# Side-chain replacements in a nanobody against ParE

The site on ParE, a plasmid stabilization system protein from Pseudomonadota, posed a problem of mixed chemistry. Its helical face placed acidic side chains among methionines and other nonpolar residues, next to a hydrophobic strand and a histidine-bearing loop. A binder had to cover the greasy surface while accommodating the polar groups within it. All structures and binding changes described here were computed, not observed in experiments.

Target sequence: MQLEWTQFALQDVERLSKFLFIRNPEAARKVVIMLADAPEMLLLHPQVGPPDESWYPREVRSLFVGSYEMIYELTDSHIIILRIWHTKEDR

Starting nanobody: QVQLQESGGGLVQAGGSLRLSCVASGRTSGLDSMVWFRQAPGKERKFVAAIYKEATMYAESVKGRFTISRDNAKNTVHLQMNSLKPEDTAVYYCHSKDSVTLEHYWGKGTQVTVSS

Modelled complex:
Amino acid sequence: MQLEWTQFALQDVERLSKFLFIRNPEAARKVVIMLADAPEMLLLHPQVGPPDESWYPREVRSLFVGSYEMIYELTDSHIIILRIWHTKEDR
Amino acid sequence: QVQLQESGGGLVQAGGSLRLSCVASGRTSGLDSMVWFRQAPGKERKFVAAIYKEATMYAESVKGRFTISRDNAKNTVHLQMNSLKPEDTAVYYCHSKDSVTLEHYWGKGTQVTVSS
Repeated sequence: MQLEWTQFALQDVERLSKFLFIRNPEAARKVVIMLADAPEMLLLHPQVGPPDESWYPREVRSLFVGSYEMIYELTDSHIIILRIWHTKEDR
Repeated sequence: QVQLQESGGGLVQAGGSLRLSCVASGRTSGLDSMVWFRQAPGKERKFVAAIYKEATMYAESVKGRFTISRDNAKNTVHLQMNSLKPEDTAVYYCHSKDSVTLEHYWGKGTQVTVSS
């Protein structure tokens, strides 16, 4: 099982960390580490997030990580981080 | 080779709190994750919360009410459960996977019962 990040998910991390950096640079660094660490747990338990069946036939799931929601896809060989949102932002 | 032991379960009224603990013993050096699952009678085991390195993760149904934390010096993970609801009633299991041997370890579970 391999972990991949979409360009959108990487941009989400950058956007979210820059927003927080203005207020607290150390908190921003910790959030980047936390968001990078969380997908490694998915390699151990790929199906912990509930599925969103509106993506059928794609297996897309979500997981709350701190104040963020991580949207990911499972395939036979990959976990793909699709998007990351702050729980209070508009999608 | 690794043993996980849950404690802290019990009977509590809705709105109350409980603090669960999961203690790891044996060869714990490869245990980077600790995951709480719960299982209500006749239902599948469901994810509750996890801690991995700097990351804490929660099921939507418990976010804001439950807090997972780790004491690495004691090889212990805690689950602080606040604002408990009858639907939180379940056996709570802790789980870890050794990152080197790839073996899975489960505790025997601790019963949490929330009365209305």

Numbering ran sequentially along each chain, without an antibody numbering scheme. Each mutant was built from and compared with the baseline, the best design up to that point.

## E54S

Binder Glu54, in CDR2, lay against target Ile33 and made a backbone hydrogen bond to Asp37. Bearing E54S, the binder was predicted to bind about as strongly as before, and the baseline stood. Serine kept the backbone bond and added another hydrogen bond to Asp37, perhaps offsetting the lost Ile33 contact.

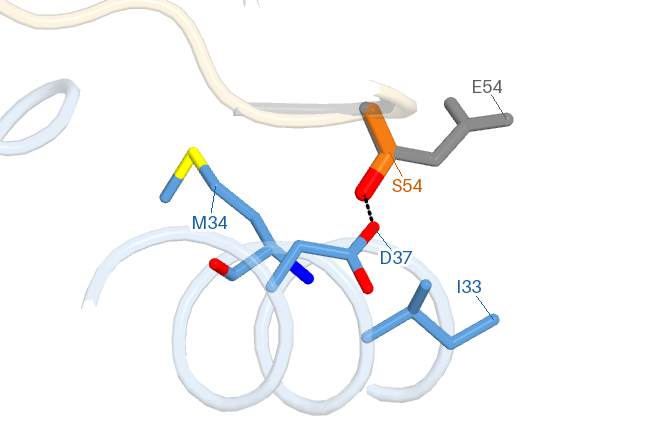
E54S beside target Ile33, Met34 and Asp37, with the old side chain gray, the new one orange and target residues blue. Throughout, dashed lines are the polar contacts of just the one model drawn; the discussion ignores those that don't recur across predictions.

## E54Y and H95S

This mutant replaced Glu54 together with CDR3 His95, which touched and hydrogen-bonded to target His45. With both introduced, the model gave far looser binding, and neither was kept. No reliable pose emerged. Serine may have been too short to reach His45, but the two effects could not be separated.

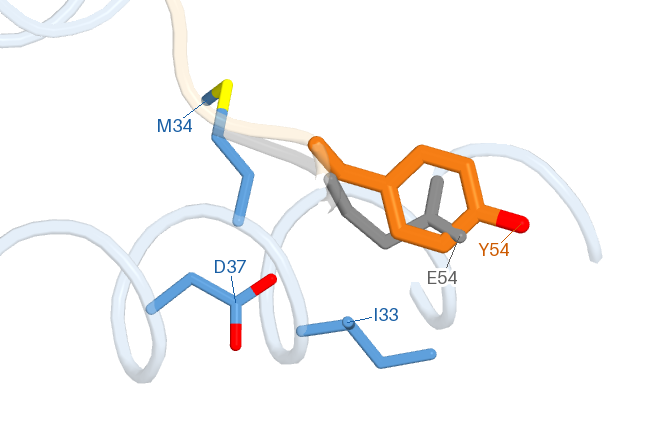
E54Y with target Ile33, Met34 and Asp37.

## Y58H

Binder Tyr58, in CDR2, made a main-chain hydrogen bond with Phe64 on the target's strand. After Y58H, the binder showed a predicted gain in affinity and became the baseline. Histidine preserved that bond and also packed against Phe64, suggesting that the smaller ring fitted better beside the strand.

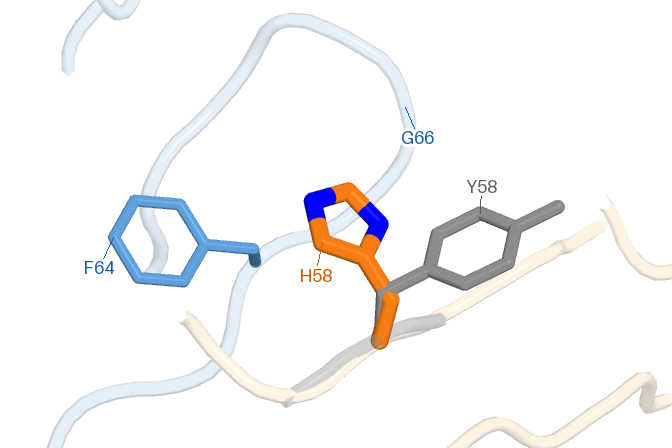
Y58H with target Phe64 and Gly66.

## Y52P

Binder Tyr52, in CDR2, rested on target Asp37, Glu40 and Met41 and hydrogen-bonded to Glu40. The predicted status of Y52P was greatly diminished affinity, so tyrosine stayed. The mutant had no dependable pose. Proline lacked both the aromatic ring and the hydroxyl, and may also have strained the loop.

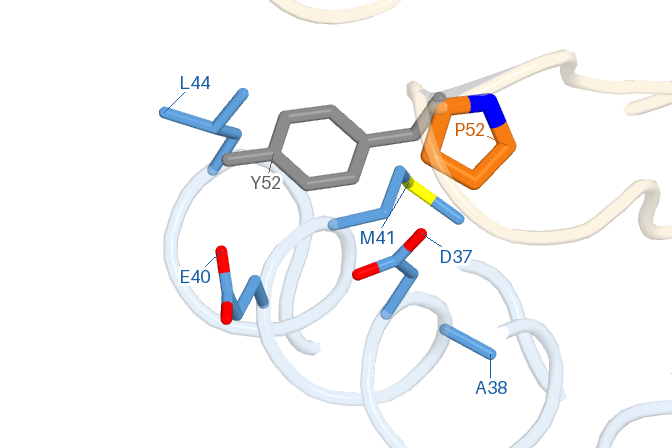
Y52P overlaid on the baseline pose, with target Asp37, Ala38, Glu40, Met41 and Leu44.

## Y52N

Asparagine put a small amide in place of the same tyrosine on the target helix. Bearing Y52N, the binder was expected to bind much less strongly and was set aside. Its position on the target was uncertain. Hydrogen-bonding ability alone seemed insufficient without tyrosine's reach and surface.

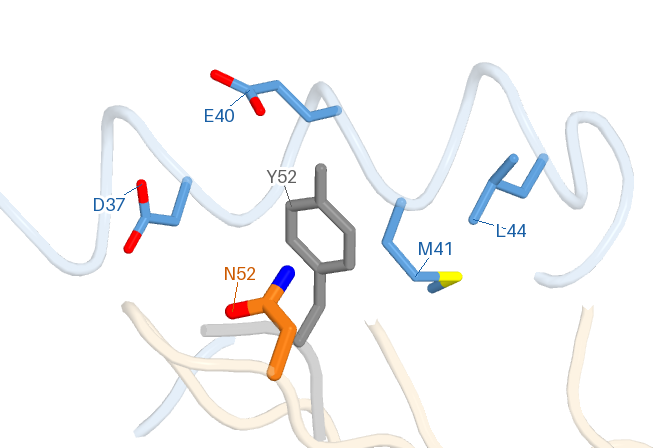
Y52N overlaid on the baseline pose, with target Asp37, Glu40, Met41 and Leu44.

## S33P and T56Q

In the binder, CDR1 Ser33 only grazed target Leu44, while CDR2 Thr56 shared a main-chain hydrogen bond with target Gly66. Introducing S33P and T56Q gave tighter modelled binding, and both entered the baseline.

Pro33 packed against Met41 and Leu44, and Gln56 retained the Gly66 bond. Binder framework residues Phe37 and Phe47 gained contacts with target Val48 and Met41, respectively, while binder Tyr52 lost Met41 and Ala55 lost Asp37. Proline's nonpolar ring plausibly suited this patch, but neither replacement could be credited alone.

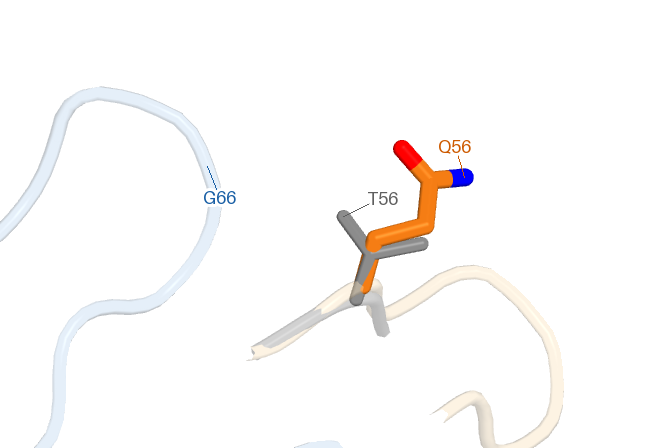
T56Q with target Gly66.

## Y52F

Binder Tyr52 now touched target Asp37 and Glu40, still hydrogen-bonding to the latter. After Y52F, the binder showed a large computed loss in affinity, and the baseline was unchanged. Phenylalanine still touched Glu40 but lost the hydrogen bond and the Asp37 contact. Neighboring contacts shifted too, but since only a hydroxyl had been removed, its bond to the carboxylate probably mattered.

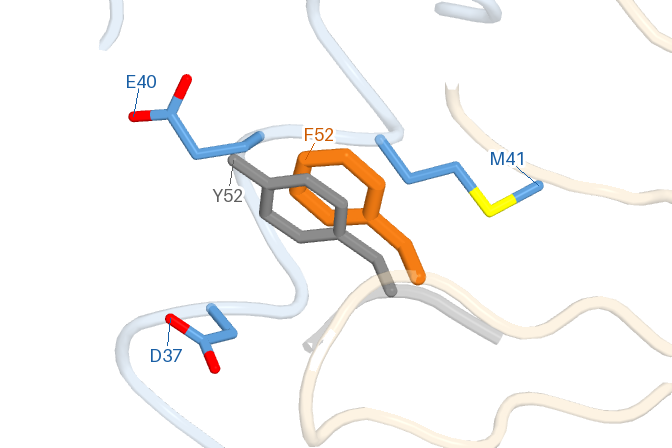
Y52F with target Asp37, Glu40 and Met41.

## P33L and K97I

Binder Pro33 covered target Met41 and Leu44, and CDR3 Lys97 also leaned on Leu44. For P33L with K97I, predicted affinity fell far below the baseline, and the pair was dropped. No trustworthy pose was available to explain the result. Branched side chains may have crowded the area around Leu44 despite matching its nonpolar character.

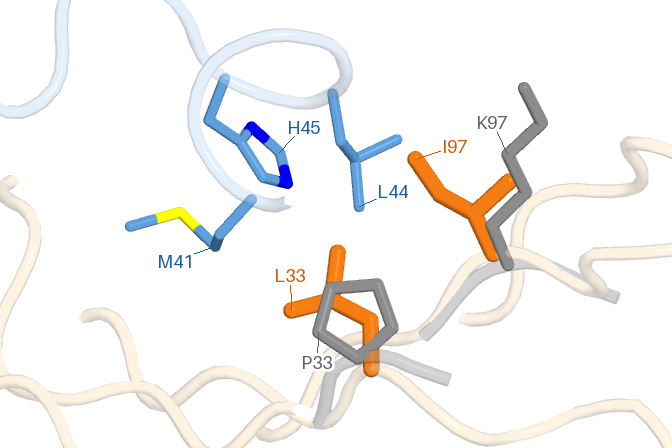
P33L and K97I overlaid on the baseline pose, with target Met41, Leu44 and His45.

## P33D and E54Q

Here binder Pro33, on target Met41 and Leu44, was replaced along with Glu54, beside target Ile33 and Asp37. Bearing P33D and E54Q, the binder was predicted to bind far less strongly and was discarded.

Gln54 reproduced glutamate's contacts. Asp33 kept Leu44 and hydrogen-bonded to His45 but left Met41. Binder Phe37 lost target His45 and Val48, and Phe47 lost Met41, although Val35 and Tyr52 gained contacts. A charge beside nonpolar residues may have been costly, but its effect was not isolated.

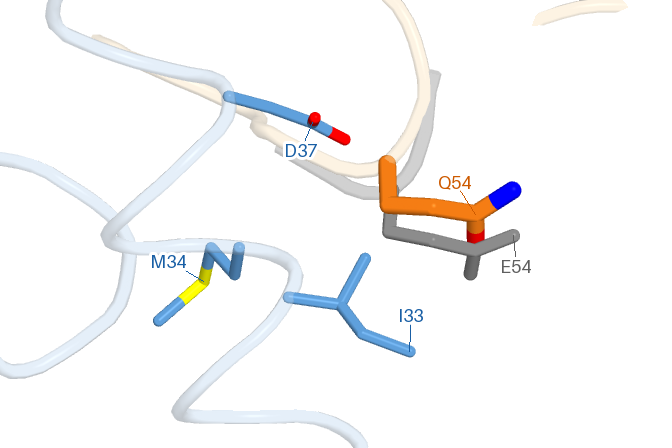
E54Q with target Ile33, Met34 and Asp37.

## A50S and E54D

Binder Ala50, in CDR2, sat against target Met41, and Glu54 against target Ile33. With A50S and E54D introduced, the model indicated much looser binding, so neither was carried forward. The pose was unresolved. A hydroxyl against methionine or a shorter acid near target Asp37 could each have been unfavorable.

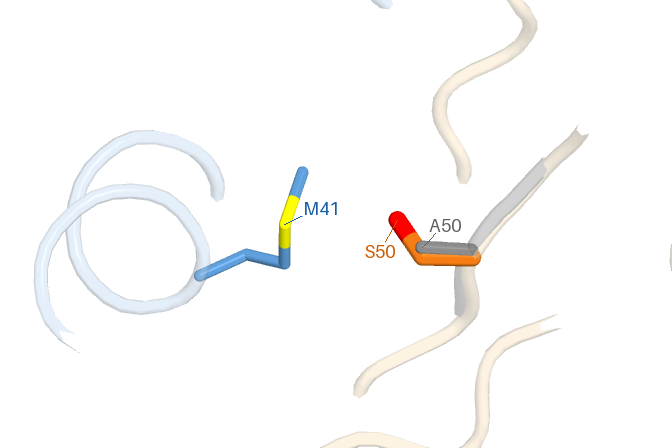
A50S overlaid on the baseline pose, with target Met41.

## H58Y

This reversion restored tyrosine at binder His58, which held the main-chain bond to target Phe64. After H58Y, the binder showed a predicted loss in affinity, and histidine remained. The bond survived, while binder Phe37 lost target Val48. The local contacts did not explain the difference, but the preference for histidine now held in two backgrounds.

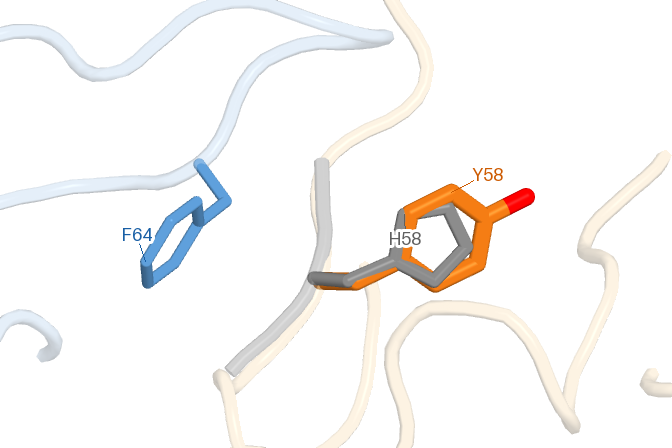
H58Y with target Phe64.

## Y52P and K97R

These replacements affected binder Tyr52, bonded to target Glu40, and Lys97, against target Leu44. The computed status of the pair was sharply diminished affinity, and the baseline stood. No credible pose was found. Y52P alone had behaved similarly, so little could be inferred about arginine except that it offered no rescue.

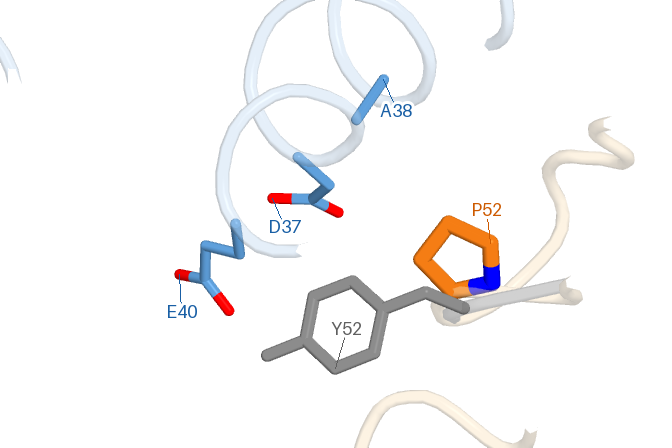
Y52P with target Asp37, Ala38 and Glu40.

## P33S and Y52F

This mutant returned binder Pro33, on target Met41 and Leu44, to serine and removed the Tyr52 hydroxyl from beside target Glu40. Bearing P33S and Y52F, the binder was expected to bind less strongly and was not retained.

Ser33 only brushed Leu44 and His45, while Phe52 lay across Glu40, Met41 and Leu44 without a hydrogen bond. The loss was milder than with Y52F alone, possibly because serine left the ring room to reach nonpolar surface.

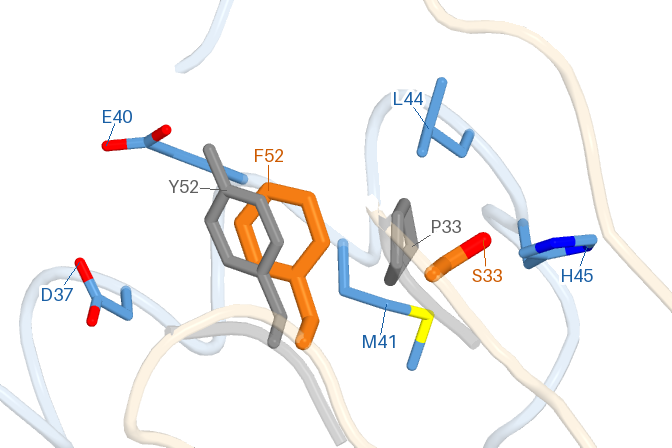
Y52F and P33S with target Asp37, Glu40, Met41, Leu44 and His45.

## Y52Q

Glutamine offered a longer amide in place of binder Tyr52, against target Asp37 and Glu40. Introducing Y52Q gave far looser predicted binding, and tyrosine was kept. Gln52 touched Glu40 without hydrogen-bonding to it, and binder Phe47 lost target Leu63. Taken together, the replacements here suggested that both ring and hydroxyl were needed.

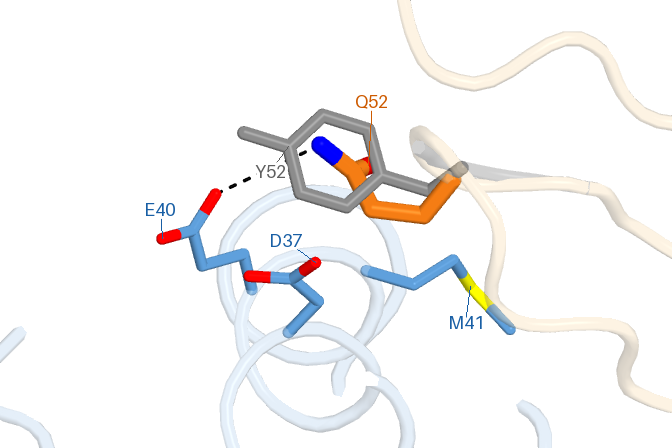
Y52Q with target Asp37, Glu40 and Met41.

## A50L

Leucine enlarged binder Ala50, whose methyl group met target Met41. After A50L, the binder showed a steep modelled loss in affinity, leaving the baseline in place. The nanobody adopted a different pose, with Leu50 against target Arg29 and Val32. The original arrangement probably had no room for the extra bulk.

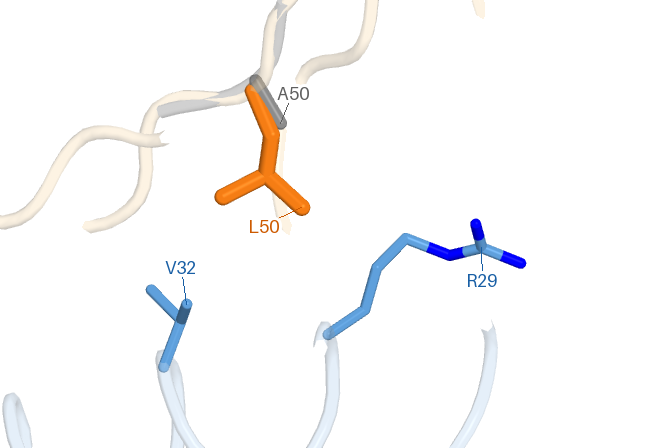
A50L with target Arg29 and Val32, the baseline binder overlaid on the mutant's pose.

## H104E

Binder His104, in CDR3, made only glancing contact with target Leu44. The predicted status of H104E was improved affinity, and this mutant became the baseline. Glu104 made no persistent target contact. Binder Ala55 regained target Asp37, while Phe37 lost His45 and Val48, and Phe47 lost Met41. These contacts did not explain the gain, which may have arisen indirectly through charge or loop shape.

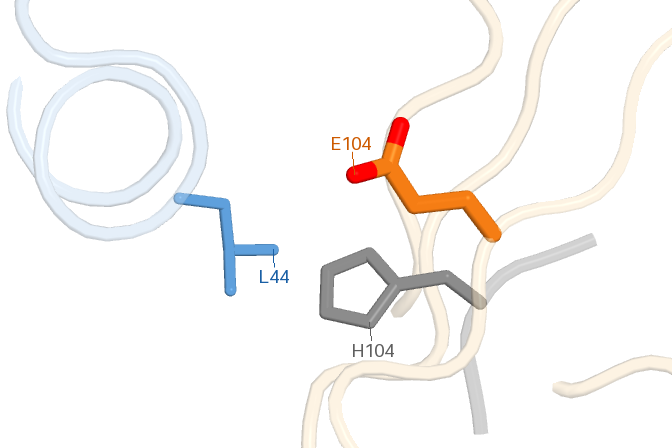
H104E with target Leu44.

## E54Y

Binder Glu54, still on target Ile33 and backbone-bonded to Asp37, was replaced by tyrosine alone. Bearing E54Y, the binder was predicted to bind less strongly, and glutamate stayed. Both contacts persisted, leaving the cause unclear. The loss was smaller than with E54Y and H95S together, suggesting that H95S had contributed, although the baselines differed.

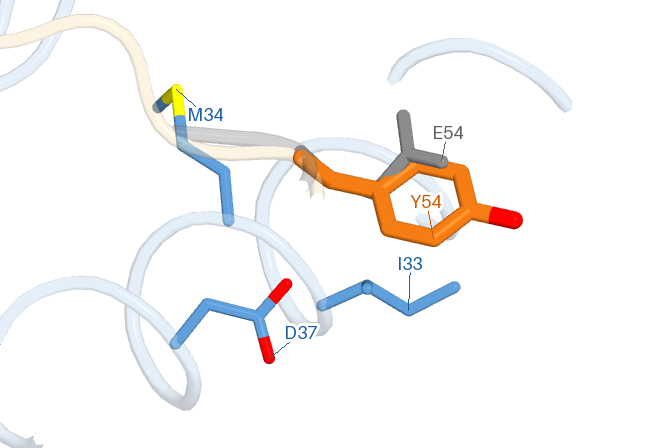
E54Y with target Ile33, Met34 and Asp37.

## The resulting design and the target's preferences

The best design carried S33P, T56Q, Y58H and H104E. It was predicted to bind far more strongly than the starting nanobody, with a confidently modelled interface.

Final sequence: QVQLQESGGGLVQAGGSLRLSCVASGRTSGLDPMVWFRQAPGKERKFVAAIYKEAQMHAESVKGRFTISRDNAKNTVHLQMNSLKPEDTAVYYCHSKDSVTLEEYWGKGTQVTVSS

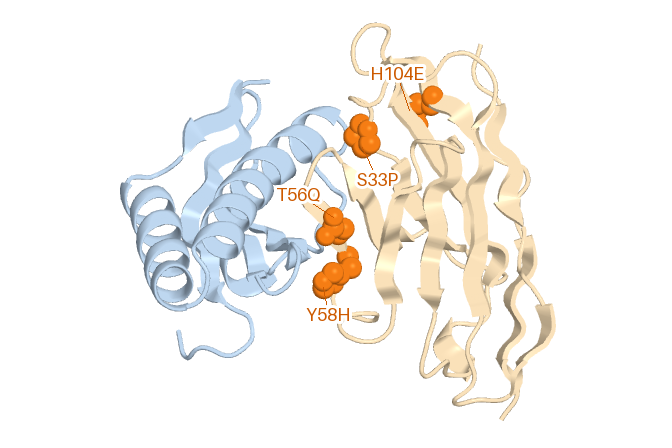
The whole final complex, with the target pale blue, the binder pale orange and side chains differing from the start as orange spheres.

The predictions favored an interface carried mainly by CDR2. Its clearest requirement was binder Tyr52, with a ring on the target helix and a hydrogen bond to Glu40. Beside it, Lys53 formed a salt bridge with Glu40, while Ala55 and Met57 covered nonpolar target surface from Met34 to Val65, although these residues were never varied. Binder positions 56 and 58 paired through the main chain with target Gly66 and Phe64, and histidine was preferred to tyrosine at 58.

Around this core, the model favored proline at binder position 33, against target Met41 and Leu44, though only in a paired replacement with Gln56. It also favored small alanine at 50, glutamate or serine at 54, and glutamate over histidine at 104. Binder Phe47 against target Val48 and Leu63, and His95 and Lys97 near target His45, supplied further support.

The predictions argued against replacing Tyr52, adding bulk at 50 or placing tyrosine at 54. Less firmly, because they came from paired replacements, they discouraged leucine or aspartate at 33, serine at 50 or 95, and isoleucine at 97.